# Side-chain swaps in a minibinder against the Ras-associating domain of phospholipase C epsilon

The starting design is a 69-residue, three-helix minibinder. It rests its second and third helices against the Ras-associating domain of Caenorhabditis elegans 1-phosphatidylinositol 4,5-bisphosphate phosphodiesterase epsilon-1.

Target: QIFVLRITGAFADETAITVHSESGSTVKTVMQQALLNAGKNADQVEEYVLIEESLPAPSGEDPIEQRVLPLNEPIMDAVACWNGSMRRFVLRKKGS

Starting design: GEREEALRLARFAKEVEENFPEPIRSVARMVRAYVEYYLRTGSPKYRRRAFREARDLAEMVIAFIEANQ

The two are predicted to dock like this:
Amino acid sequence: QIFVLRITGAFADETAITVHSESGSTVKTVMQQALLNAGKNADQVEEYVLIEESLPAPSGEDPIEQRVLPLNEPIMDAVACWNGSMRRFVLRKKGS
Amino acid sequence: GEREEALRLARFAKEVEENFPEPIRSVARMVRAYVEYYLRTGSPKYRRRAFREARDLAEMVIAFIEANQ
């Protein structure tokens, strides 16, 4: 089965990137594909982090929780823990 | 008008949430939350966010159908 992921953060204008993932695809593989889809150099993957964010209610009453995903983690293992919550993936260059 | 358009987005997102797996479902929940907030407050900011998220959701749904049998 092919999963469809949305990756935000690669563009300043909030344009998202769609990436396909197999059940065992690692965070690193997904980041490399996202970089390629953004017209960037996938060899630079270790200059980036992929962040999992939980989103607050629109009112902003709850704090945003963030976790940097380990490169070797299967990304669908992270998704399996979402349990109906609102979460997203953000690609961010280190130091930004 | 704009209220009816927003309600259609929420109905679309509900159908997607019921029929598609994560992480598509998370985007669907975001659409519904932004529509709900727009309808309660009248905020054009959250109307714009709801439409943007709904566009992304539709793209994800199409990609999922094309990638899977």

All structures and effects on binding described here are computed rather than measured.

Early in helix 2, binder P23 nestles among target V4, L5, V79 and W82. Binder S26 and R29 hydrogen-bond to the target backbone at G84, S85 and R87, and the helix continues toward target P58. On helix 3, binder E53 and D56 form salt bridges with target R6, while binder M60, A63 and F64 cover target V4.

Each mutant is compared with its parent, the best design so far.

## I24→W and R29→Y

With I24→W and R29→Y, predicted binding is far weaker. Binder I24 only grazes target V4, whereas binder R29 hydrogen-bonds to the backbone of target G84 and S85. The mutant cannot be placed reliably, and either crowding or lost hydrogen bonds could be responsible.

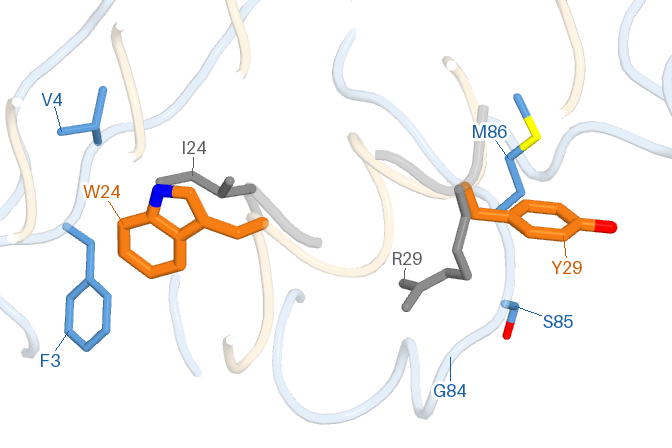
R29→Y and I24→W near target F3, V4 and G84 to M86, with old side chains gray, new ones orange and target residues blue. The close-ups each come from a single predicted structure, whose polar contacts are dashed; the text goes by what most predictions agree on, which may be fewer bonds.

## E36→R

E36→R leaves computed binding about the same. Neither side chain keeps hold of the target, which may explain why reversing the charge is tolerated. Binder A33 loses its contact with target P58, and the parent is retained.

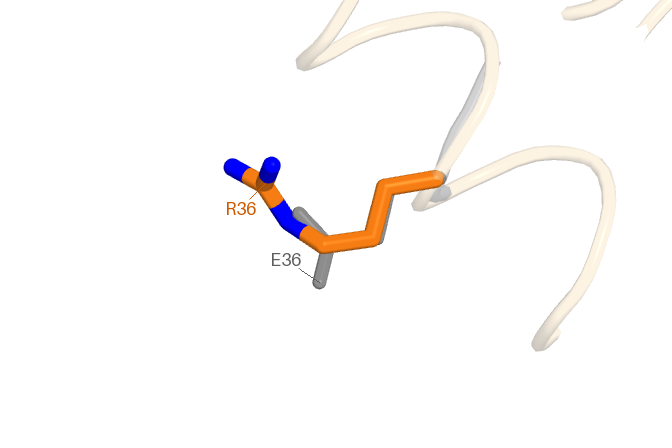
E36→R, with no target residue close enough to draw.

## V16→A and Y37→E

Together, V16→A and Y37→E are predicted to improve binding. Binder position 16, in helix 1, stays out of the interface. Binder E37 lies against target P58 and S59 as the tyrosine does, and binder P21 gains contact with target F3. This mutant cannot separate the swaps, and both carry forward.

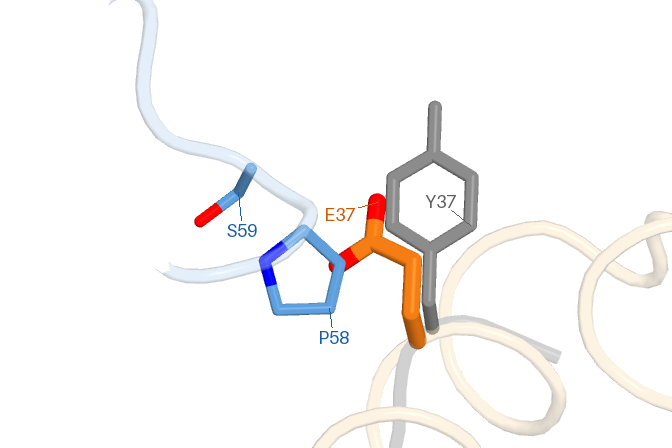
Y37→E beside target P58 and S59.

## P23→R

Computed binding drops sharply with P23→R. The parent's proline fits against target V4, L5 and W82, but the mutant has no dependable binding position. A long, charged side chain probably suits this nonpolar patch poorly.

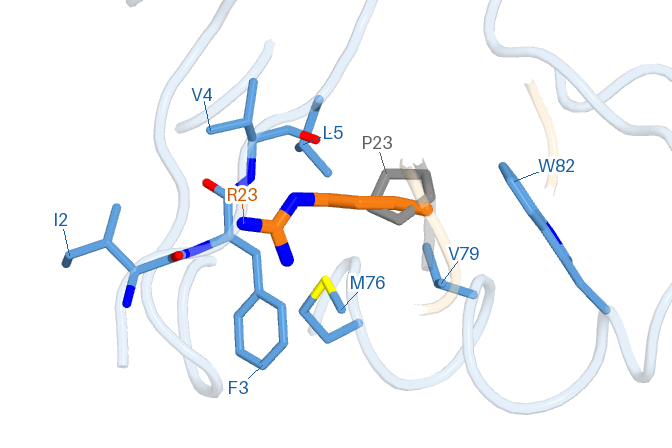
P23→R laid onto the parent's pose, among target residues including V4, L5, V79 and W82.

## P23→H

P23→H is predicted to destabilize the complex greatly. Histidine touches target F3, V4, L5 and V79 and even hydrogen-bonds to the V4 backbone. However, it gives up target W82, and binder M60 loses target L5. New contacts apparently cannot replace the proline's compact fit.

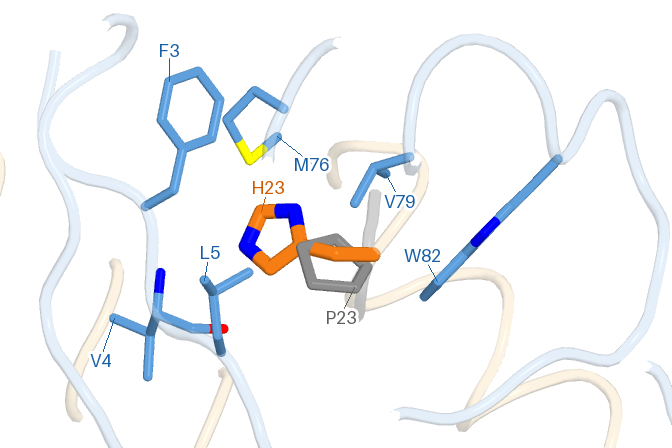
P23→H among target F3, V4, L5, M76, V79 and W82.

## N68→W

N68→W makes predicted binding much weaker. The asparagine, at the end of helix 3, touches target I2 and hydrogen-bonds to its backbone. Tryptophan makes no lasting contact, and binder P21 loses target F3. The small amide seems to fasten this end of the interface.

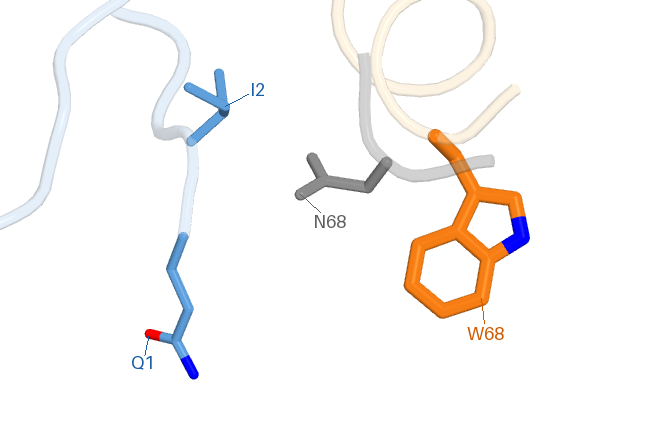
N68→W near target Q1 and I2.

## R29→W and Y46→F

Combining R29→W with Y46→F is predicted to impair binding severely. Binder W29 touches target M86 but lacks the arginine's backbone hydrogen bonds, while binder F46 still meets target P58. Other contacts rearrange, with binder P23 losing target V4 and binder M30 losing target M86. Position 29 is the likelier cause, though it is not isolated.

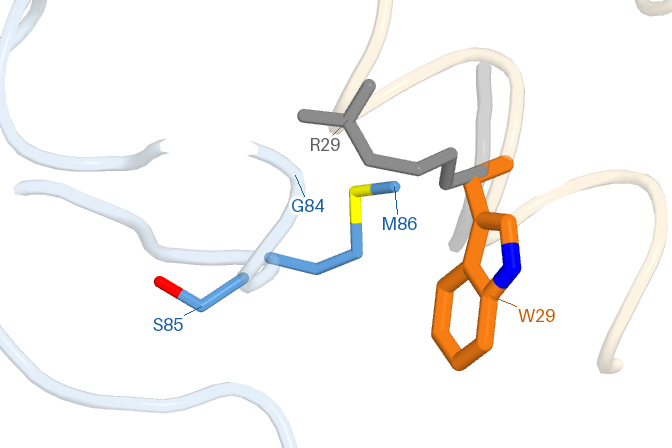
R29→W beside target G84, S85 and M86.

## E22→R

After E22→R, computed binding goes down steeply. The glutamate sits in the loop before helix 2, against target V79, and the mutant finds no trustworthy placement. No salt bridge is lost at this position, so the contacts leave the size of the effect unexplained.

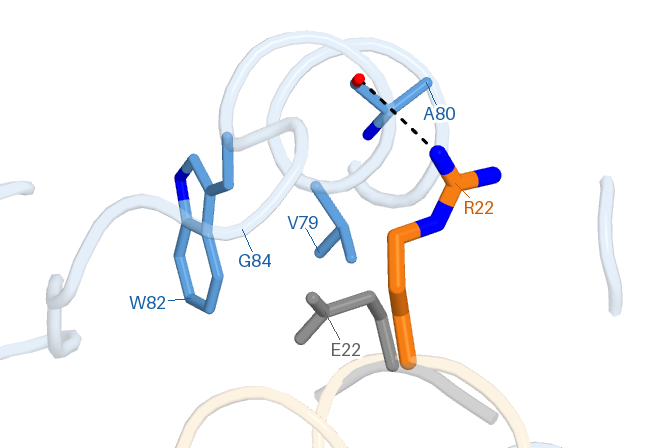
E22→R near target V79, A80, W82 and G84.

## D56→P

Predicted binding is far weaker with D56→P. Binder D56 forms a salt bridge with target R6, and the mutant cannot be positioned with confidence. Proline removes the charge and, lacking a backbone amide hydrogen, probably also distorts helix 3.

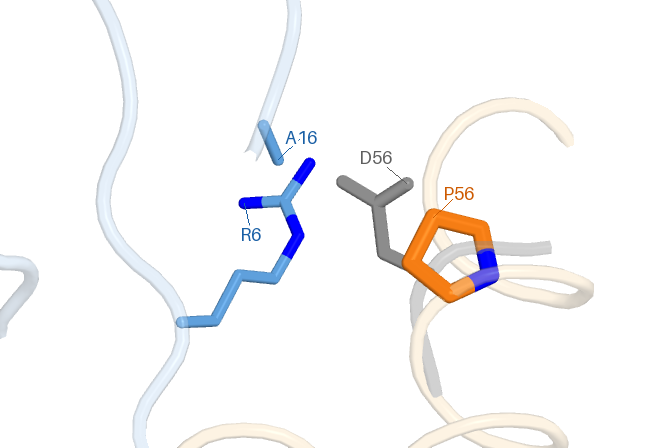
D56→P near target R6 and A16.

## L9→F

L9→F is predicted to stabilize the complex and joins the parent. Neither residue at this helix 1 position engages the target, although binder E22 gains contact with target W82. The ring might adjust how the helices sit together, but no direct contact explains the gain.

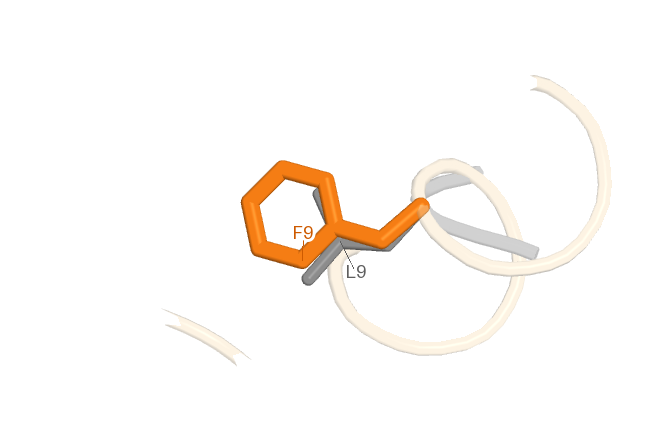
L9→F, with no target residue close enough to draw.

## L7→E and P23→G

Computed binding goes down with L7→E and P23→G. Binder position 7 stays off the target, while binder G23 only brushes target V4, L5 and V79. Binder S26 and R29 lose their hydrogen bonds to target R87 and S85, respectively. Glycine plausibly underfills the proline's site, though L7→E may contribute.

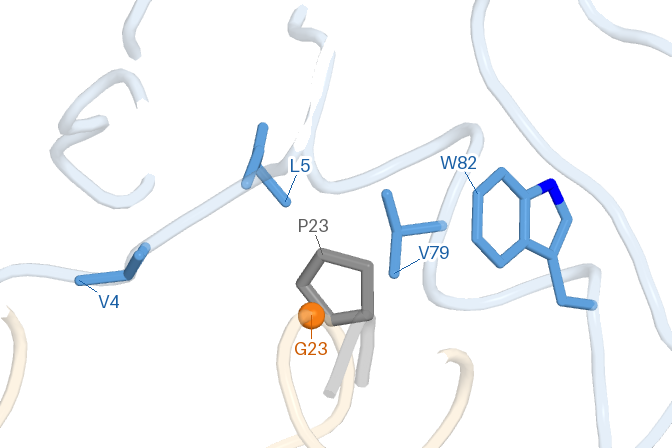
P23→G among target V4, L5, V79 and W82.

## E37→Y

The reversion E37→Y is predicted to impair binding. Both residues lie against target P58 and S59, so the contacts do not explain the difference. This swap does isolate position 37, suggesting that glutamate contributes to the earlier gain alongside V16→A. The parent keeps E37.

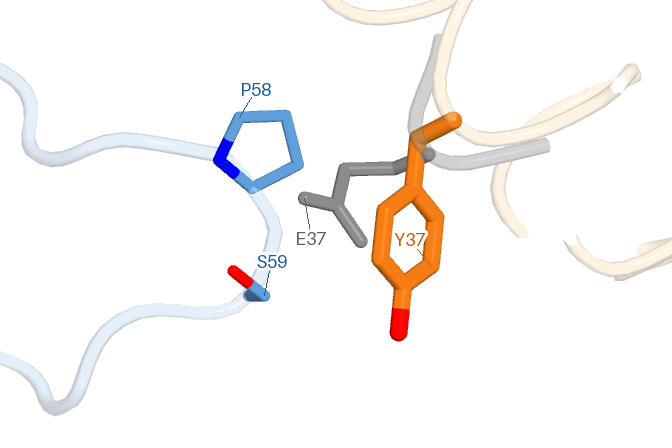
E37→Y beside target P58 and S59.

## Y38→F and R49→Q

Predicted binding is stronger with Y38→F and R49→Q, and both carry forward. Binder position 38 has no persistent target contact in either form. In helix 3, binder R49 forms a salt bridge with target E61 that glutamine gives up. That bridge is evidently dispensable here, but the contacts do not account for the gain, and neither swap can take sole credit.

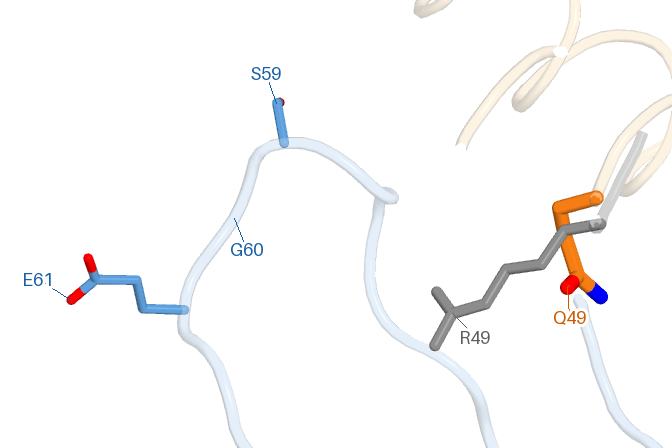
R49→Q near target S59, G60 and E61.

## M30→K and R40→K

M30→K with R40→K is predicted to destabilize the complex severely. Binder M30 rests against target L55, M86 and R87, whereas binder R40 merely skims target S59. The mutant has no reliable bound arrangement. Burying a charge in the methionine's place is the more plausible cause, although the swaps are untested separately.

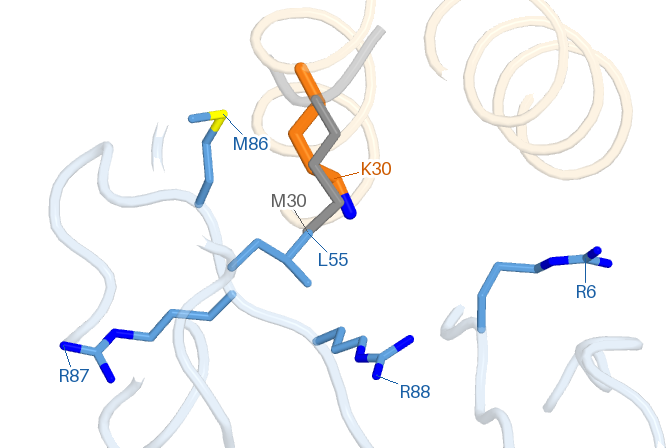
M30→K among target R6, L55, M86, R87 and R88.

## E22→L

E22→L sends computed binding far down. Leucine keeps target V79 but loses target W82. Binder S26 shifts its hydrogen bond from target R87 to S85, binder R29 loses its bond to target G84, and binder V27 leaves target R6. Since arginine also fares badly, glutamate may help seat helix 2.

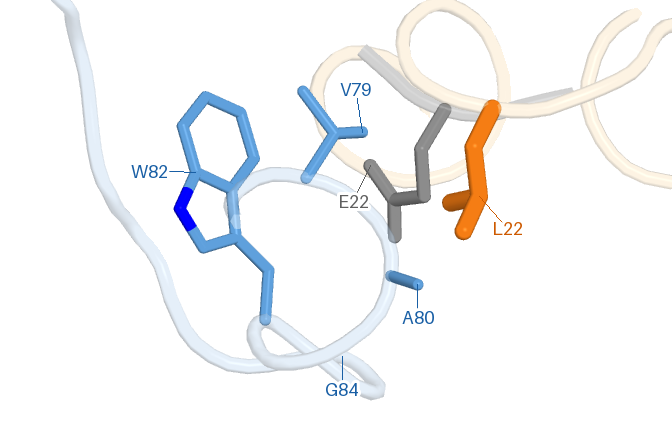
E22→L near target V79, A80, W82 and G84.

## A63→M and F64→Y

With A63→M and F64→Y, predicted binding is essentially unchanged. Both helix 3 positions keep target V4, binder M63 also reaches target T18, V19 and H20, and binder Y64 hydrogen-bonds to target Q1. The wider footprint brings no clear benefit, so neither swap is kept.

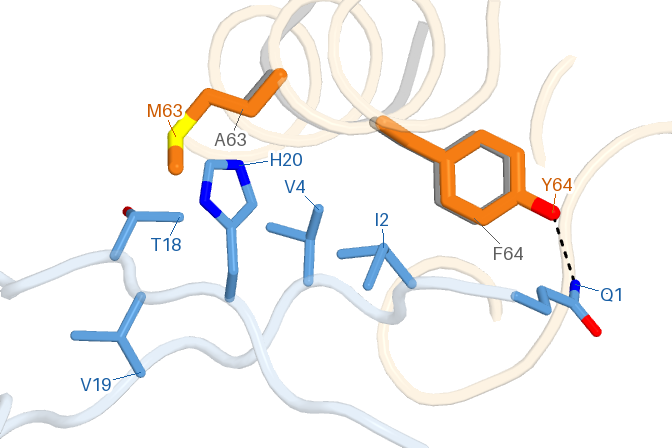
A63→M and F64→Y near target Q1, I2, V4 and T18 to H20.

## The design with L9→F, V16→A, Y37→E, Y38→F and R49→Q

The best design overall carries these five swaps, and its predicted binding is far stronger than that of the starting design. Its interface is modelled with confidence, yet among the changed residues only E37 steadily touches the target.

Final design: GEREEALRFARFAKEAEENFPEPIRSVARMVRAYVEEFLRTGSPKYRRQAFREARDLAEMVIAFIEANQ

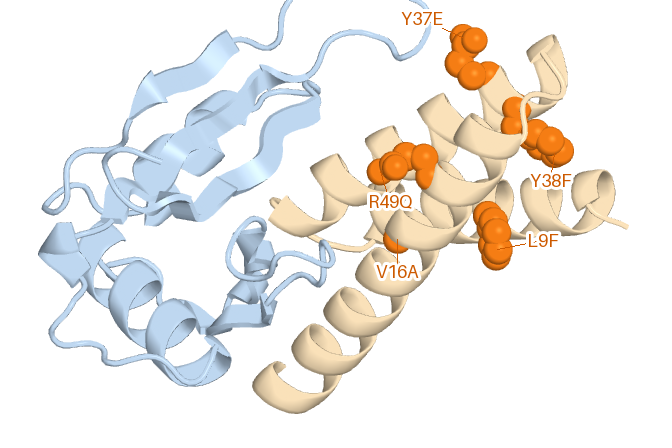
The final complex, with the target pale blue, the binder pale orange and side chains that differ from the start as orange spheres.

## What this target wants from a binder

The predictions favor proline at binder position 23, against target V4, L5, V79 and W82, with glutamate just before it. They also favor asparagine at 68 for the target I2 backbone, and glutamate over tyrosine at 37. Less directly, they support arginine at 29 for the backbone of target G84 and S85, a nonpolar methionine at 30 near target L55 and M86, and an acidic residue at 56 facing target R6.

They argue against bulk or positive charge at binder position 23, arginine or leucine at 22, tryptophan at 68 and proline at 56. Paired swaps also cast doubt on glycine at 23, aromatic rings at 29 and lysine at 30. The predicted gains come from preserving the central contacts while varying residues at the rim of the interface or away from it.